The target was a LexA repressor DNA-binding domain-containing protein from Paenibacillus.

Target sequence: MKPITDKEKEVLEALIMIVARDHYPPTLRELAKEVGLSSTAVIHGLLERLEYKGYIQRGHNKPRALRVIKGVVDDIETTTAQEA

Starting nanobody, numbered sequentially along the chain: EVQLVESGGGLVQPGGSLRLSCAASGFTFSYWFMSWVRQAPGKGLEWIGRISVLGTKKYNPSLQSLVTISRDNSKNTLYLQMNSLRAEDTATYYCARDIGVRTIDMDYWGQGTTVTVSS

Co-folded model of the target and the binder:
């Protein structure tokens, strides 16, 4: 599992829950607002790094094209629970 | 049907420790933020803290040194570890499914488990 920064983790965890809550992914603007970022450029950079690290997939030129890679949550949470 | 069932409450001596559990069913537990809230007799609700889907924890600053929240997604269970308990920690303790990201907003609640700290 590739390491992520605290900010990347914050964005990823928000994305996971929002999709579960709303049943469709947010736009970049909506996600930035949800996590308290004023700039869509900042959120774009974080998502680019998350995609490079294998946590998400992004579609380009279409709204709501964010997708969390299967199994990411279970792998992270299982590892964290063992350390606690 | 979403269900949250707290357990582990009871009588504990001052200075003691207690771990509460919250068993979740009827939803995909691992995709949701989860919160603990307590209500002392005759008082309002006091938010204790929450844990994100990836284990990020946030706590009420007034309780941060006394509590630790954890989750085990393989068991669909949320935990609250409480240490150095005092009489003022006597309350009913609830787990709740949290739908807020930067806000605290809960859509489903358990029925609660009672903790009594008696000197």
């Amino acid at each position: 599992m590739k390491p992520i920064t605290d900010k990347e983790k914050e964005v990823l965890e928000a994305l996971i829950m929002i999709v579960a809550r709303d049943h469709y992914p947010p736009t970049l603007r909506e996600l930035a607002k949800e996590v308290g970022l004023s700039s869509t450029a900042v959120i774009h950079g974080l998502l680019e790094r998350l995609e490079y690290k294998g946590y998400i997939q992004r579609g380009h030129n279409k709204p709501r094209a964010l997708r969390v890679i299967k199994g990411v949550v279970d792998d992270i949470e299982t590892t964290t629970a063992q350390e606690a | 049907e979403v269900q949250l069932v707290e357990s582990g409450g009871g009588l504990v001596q001052p200075g003691g420790s207690l771990r509460l559990s919250c068993a979740a069913s009827g939803f995909t537990f691992s995709y949701w933020f989860m919160s603990w809230v307590r209500q002392a007799p005759g008082k309002g609700l006091e938010w204790i803290g929450r844990i994100s889907v990836l284990g990020t924890k946030k706590y009420n600053p007034s309780l941060q040194s006394l509590v630790t929240i954890s989750r085990d997604n393989s068991k669909n269970t949320l935990y609250l570890q409480m240490n150095s308990l005092r009489a003022e920690d006597t309350a009913t303790y609830y787990c709740a499914r949290d739908i807020g990201v930067r806000t605290i907003d809960m859509d489903y609640w358990g029925q609660g488990t009672t903790v009594t700290v008696s000197s």

All structures were computed, and each effect reflects a structure prediction model's interface score rather than a measurement.

The first mutant changed binder leucine 54 to histidine and isoleucine 99 to histidine. Predicted binding was much weaker than for the starting design, which remained the reference. Leu54 in CDR2 had rested against target Lys9, Leu12, Glu13 and Ile76, and Ile99 in CDR3 against target Arg21. The mutant could not be placed reliably, perhaps because polar rings suited these packing sites poorly.

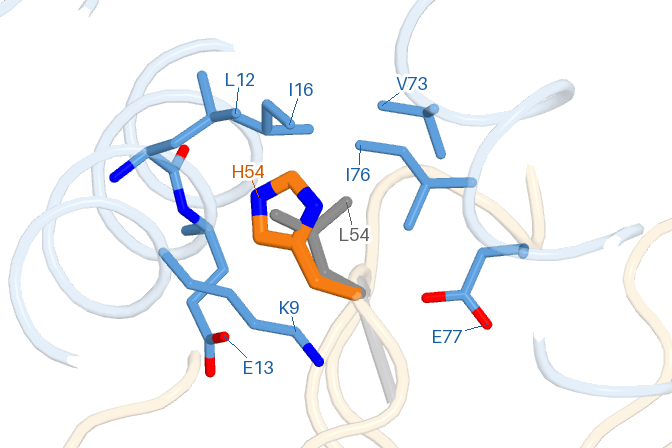
Leucine 54 to histidine, overlaid on the reference pose near target Lys9, Leu12 and Ile76, with the old side chain gray, the new one orange and target residues blue. Dashes in these pictures mark polar contacts in a single prediction; the description keeps to bonds found in a majority of the models.

Mutating leucine 54 to valine and isoleucine 99 to methionine sharply decreased predicted affinity. No dependable binding mode emerged, so keeping both positions hydrophobic was not enough. Valine may have been too short to reach target Leu12 and Ile76, although the two mutations were not separated.

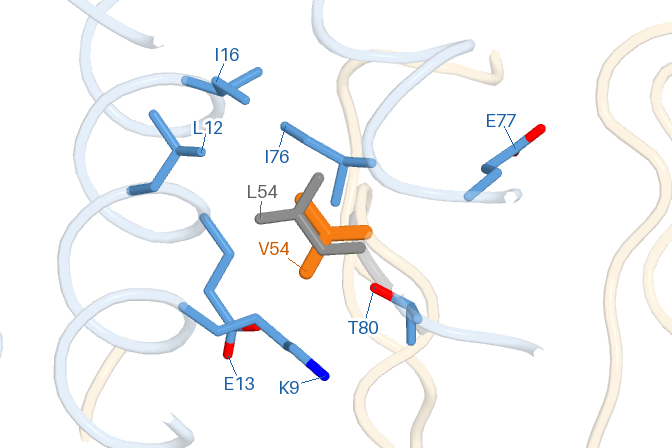
Leucine 54 to valine, near target Lys9, Leu12 and Ile76.

In CDR1, tyrosine 31 to arginine with tryptophan 32 to phenylalanine was expected to enhance affinity, and this mutant became the reference. Arg31 kept the contacts with target Ile16 and Ala20 but not Val73. Phe32 covered target Met17, Ala20 and Arg21 as tryptophan had, suggesting that a smaller ring sufficed on this helical surface.

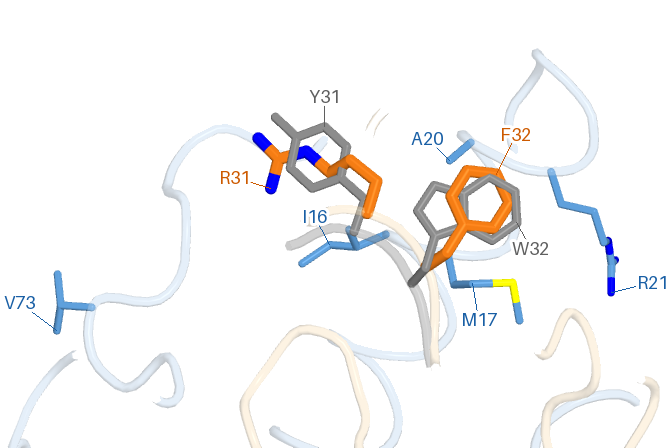
Tyrosine 31 to arginine and tryptophan 32 to phenylalanine, with target Ile16, Met17, Ala20 and Arg21.

Serine 52 to threonine, in CDR2, was superior by the score and was carried forward. Both residues touched target Glu13 and hydrogen-bonded to it. The added methyl group may have helped orient the hydroxyl, but no new contact accounted for the gain.

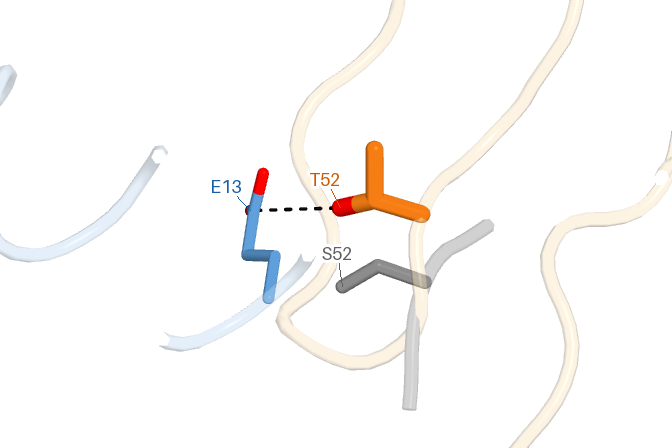
Serine 52 to threonine, beside target Glu13.

Reverting arginine 31 to tyrosine left predicted affinity about the same, and arginine was retained. In the updated reference, Arg31 lay against target Ile16 and Val73 and formed a salt bridge with Asp74. Tyrosine traded that bridge for contact with target Ala20. This equivalence pointed to Phe32 as the likelier source of the earlier CDR1 gain.

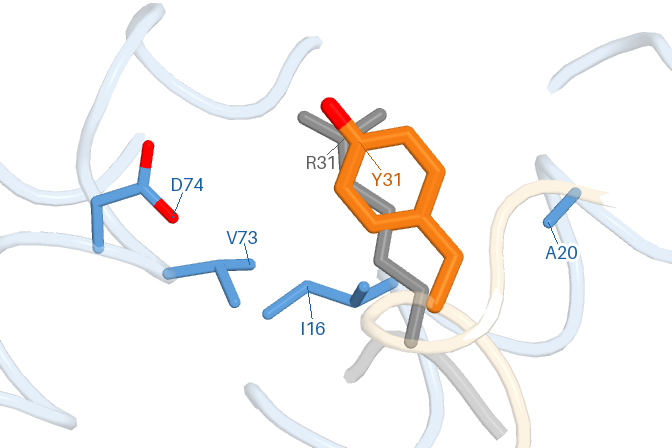
Arginine 31 to tyrosine, with target Ile16, Ala20, Val73 and Asp74.

Arginine 102 to histidine, in CDR3, was predicted to be tolerated but did not replace the reference. Arginine had lain along target Glu34, Val35 and Gly36 at the end of a helix. Histidine kept the latter two contacts and made a backbone-to-backbone hydrogen bond with Glu34, so a full positive charge appeared dispensable.

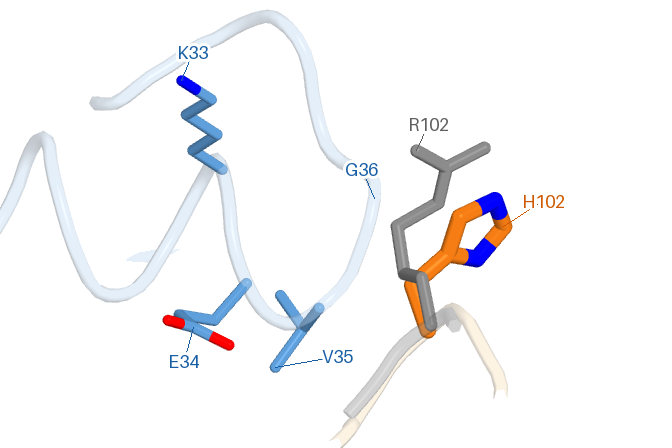
Arginine 102 to histidine, with target Glu34, Val35 and Gly36.

Glycine 55 to lysine with arginine 102 to isoleucine was far inferior by the score. The model found no convincing arrangement of the complex. Gly55 in CDR2 had made no consistent target contact, but its flexibility may have shaped the loop. Alternatively, branched isoleucine may have fitted the target's helix end poorly.

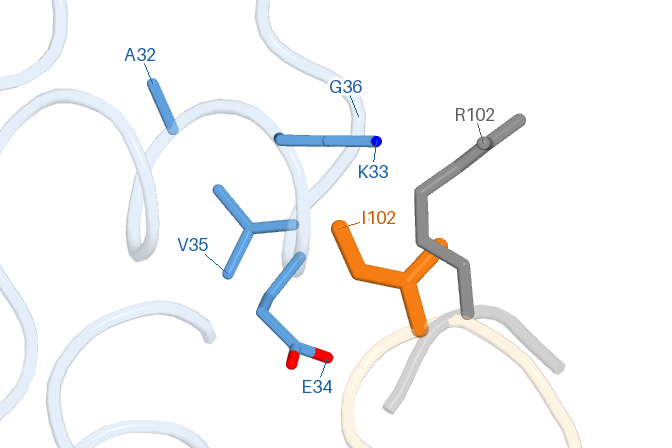
Arginine 102 to isoleucine, overlaid on the reference pose near target Glu34, Val35 and Gly36.

With arginine 31 to valine and threonine 56 to asparagine, predicted binding was much weaker. Val31 touched target Ile16 and Ala20 but could not pair with Asp74, and binder Phe32 lost contact with target Met17. Asn56 in CDR2 preserved the hydrogen bond to target Glu13. Because tyrosine had managed without the salt bridge, disturbed packing on Met17 seemed the more plausible cause.

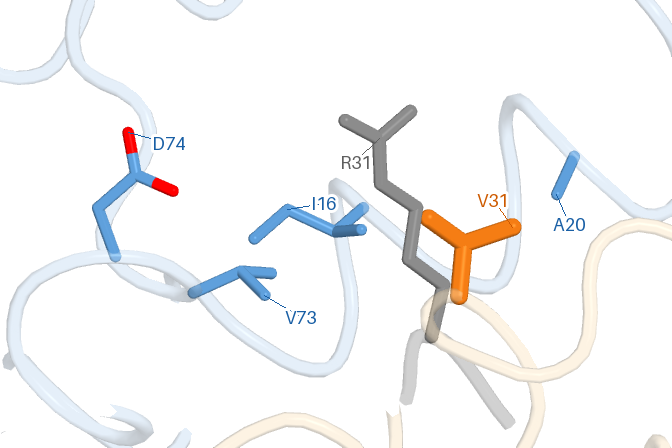
Arginine 31 to valine, with target Ile16, Ala20, Val73 and Asp74.

Arginine 31 to asparagine with leucine 54 to phenylalanine was comparable by the score, leaving the reference in place. Asn31 touched only target Ile16. Phe54 stayed on target Lys9, Leu12 and Glu13, reached Ile16, Gly71 and Val72 instead of Ile76, and shifted its backbone hydrogen bond from Lys9 to Glu13. This broader packing may have offset the losses, which included binder Val53's contact with target Ile16 and binder Thr56's bond to target Glu13.

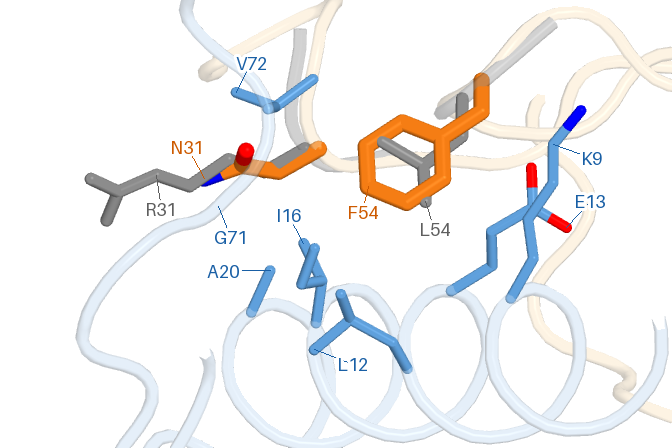
Leucine 54 to phenylalanine and arginine 31 to asparagine, with target Leu12, Ile16, Gly71 and Val72.

Threonine 56 to isoleucine with valine 101 to asparagine was predicted to be severely damaging. The binder's placement became uncertain. Isoleucine lacked threonine's hydroxyl for bonding to target Glu13, while asparagine put an amide where Val101 in CDR3 had nestled among target Ala14, Ile18, Glu34 and Val35, a mostly nonpolar patch. Either mismatch could have been responsible.

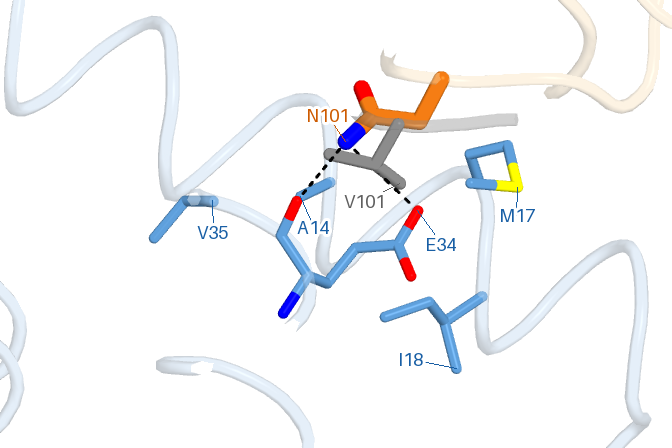
Valine 101 to asparagine, with target Ala14, Ile18, Glu34 and Val35.

Mutating valine 53 to glutamine in CDR2 and aspartate 105 to arginine in CDR3 increased predicted affinity, giving a new reference. Gln53 kept valine's contacts with target Glu13 and Ile16 and added a hydrogen bond to the Glu13 backbone. Elsewhere, binder Ser30 gained contact with target Ile76 and Glu77, and binder Arg31 formed a salt bridge with Glu77. Asp105 had lacked a stable target partner, whereas Arg105 sat near target Arg21, a like-charge pairing that would ordinarily be unfavorable. Neither mutation could be credited alone.

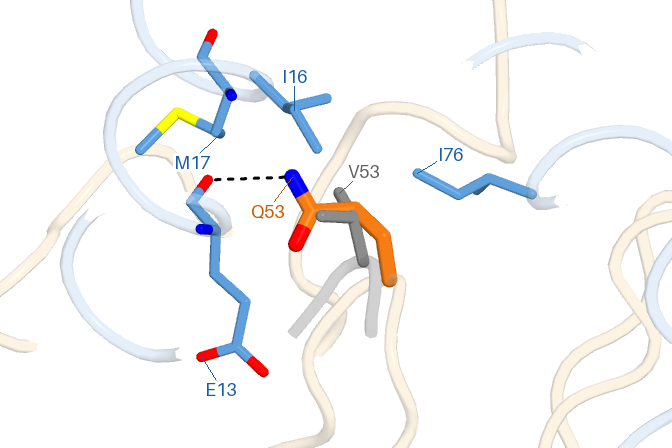
Valine 53 to glutamine, with target Glu13 and Ile16.

In this background, arginine 31 to tyrosine was expected to reduce affinity. Tyrosine still touched target Ile16 and Ala20, but the bridge to Glu77 disappeared, as did binder Ser30's contacts and a backbone hydrogen bond between framework Arg71 and target Ala81. The previously neutral exchange probably now mattered because arginine helped secure this additional stretch of target.

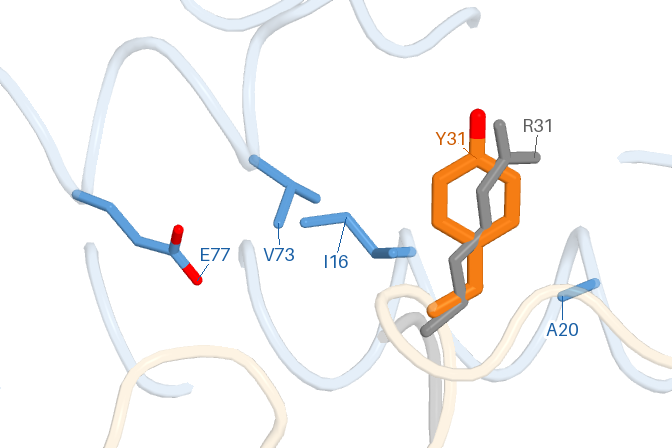
Arginine 31 to tyrosine, with target Ile16, Ala20 and Glu77.

Arginine 105 to leucine greatly decreased predicted affinity. It removed the like-charge pairing with target Arg21, yet leucine found no lasting contact of its own. Binder Arg31 lost its bridge to target Glu77, and binder Leu54 and Arg71 lost their hydrogen bonds to target Lys9 and Ala81, respectively, although binder Ser30 gained one to Glu77. Local contacts did not explain the result, which suggested an indirect effect on how the binder sat.

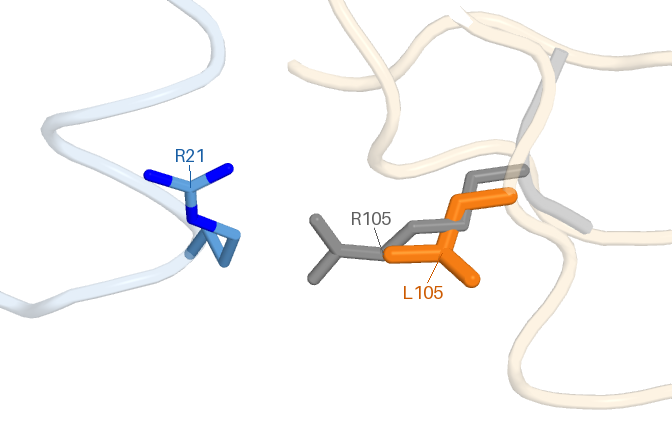
Arginine 105 to leucine, near target Arg21.

Arginine 31 to lysine with phenylalanine 32 to leucine was inferior by the score. Lys31 kept the positive charge but did not bridge to target Glu77, and Leu32 touched target Met17 and Ala20 without reaching Arg21. The binder's Ser30 and Arg71 contacts were also lost. Reach and shape appeared to matter beyond charge or hydrophobicity.

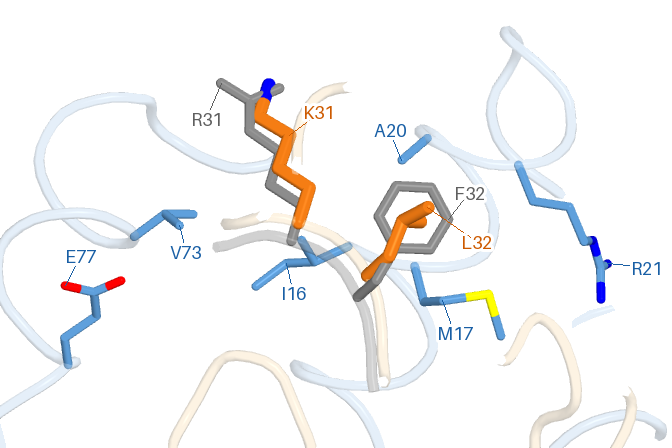
Arginine 31 to lysine and phenylalanine 32 to leucine, with target Met17, Ala20, Arg21 and Glu77.

For phenylalanine 32 to isoleucine alone, predicted binding was weaker. Of target Met17, Ala20 and Arg21, isoleucine reached only Ala20, and the binder's salt bridge to target Glu77 and hydrogen bond to Ala81 were lost. A flat aromatic ring probably spanned this helix face better than a branched chain.

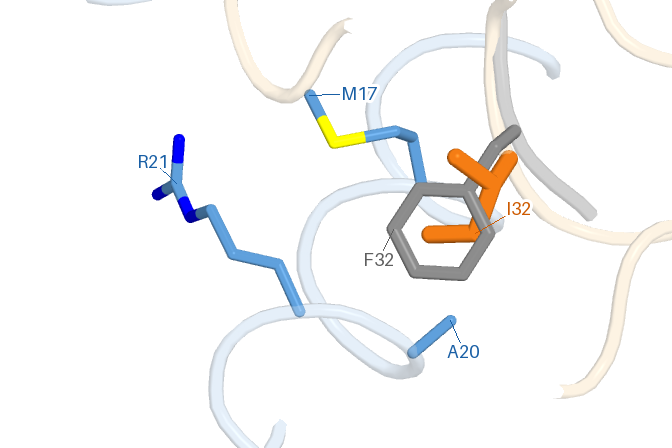
Phenylalanine 32 to isoleucine, with target Met17, Ala20 and Arg21.

Lysine 57 to histidine, in CDR2, was predicted to be neutral and was not adopted. Neither residue engaged the target consistently, in keeping with a peripheral position.

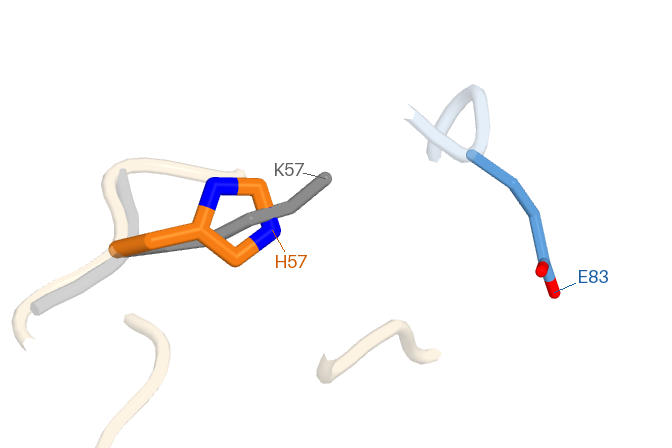
Lysine 57 to histidine, with target Glu83.

Phenylalanine 33 to methionine with leucine 54 to histidine was expected to reduce affinity greatly. No trustworthy complex was obtained. Phe33 in CDR1 had covered target Glu13 and Met17, so losing its ring may have compounded a polar substitution beside target Leu12. Both mutants containing His54 fared very poorly, but neither isolated it.

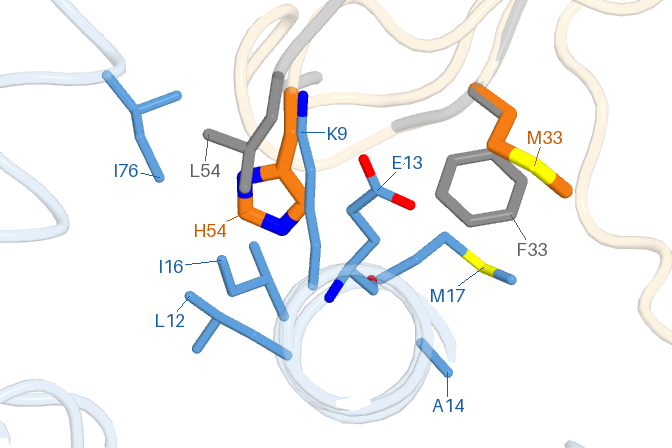
Leucine 54 to histidine and phenylalanine 33 to methionine, overlaid on the reference pose near target Leu12, Glu13 and Met17.

The best design carried tyrosine 31 to arginine, tryptophan 32 to phenylalanine, serine 52 to threonine, valine 53 to glutamine and aspartate 105 to arginine. Its interface was confidently modelled, and its predicted binding was much stronger than that of the starting nanobody.

Final sequence: EVQLVESGGGLVQPGGSLRLSCAASGFTFSRFFMSWVRQAPGKGLEWIGRITQLGTKKYNPSLQSLVTISRDNSKNTLYLQMNSLRAEDTATYYCARDIGVRTIRMDYWGQGTTVTVSS

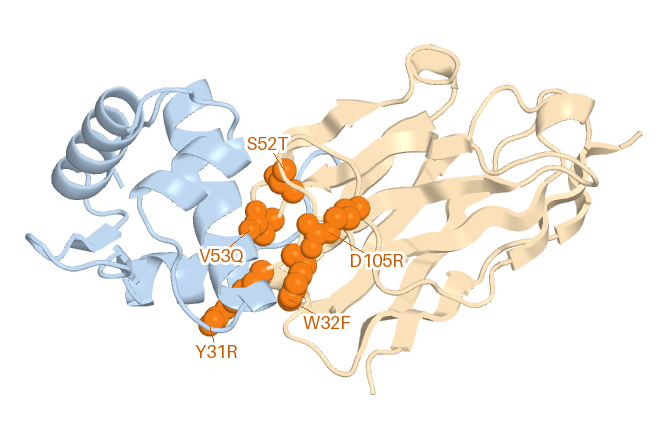
The final complex, with the target pale blue, the binder pale orange and side chains that differ from the start as orange spheres.

Overall, the predictions favored a binder that surrounded target Glu13 with hydrogen-bonding side chains (Thr52, Gln53 and Thr56) and covered target Met17 with aromatic rings (Phe32 and Phe33). Nonpolar packing flanked this center, with binder Leu54 against target Leu12 and Ile76, binder Ile99 against target Met17 and Arg21, and binder Val101 against target Ala14, Ile18 and Val35. Arginine was preferred at binder position 31 once it could reach target Glu77, and over leucine at 105 for less evident reasons, while 57 and 102 accepted histidine. The predictions argued against branched aliphatic residues at 32 and, on the evidence of paired mutations only, against small or polar residues at 54 and polar ones at 99 or 101.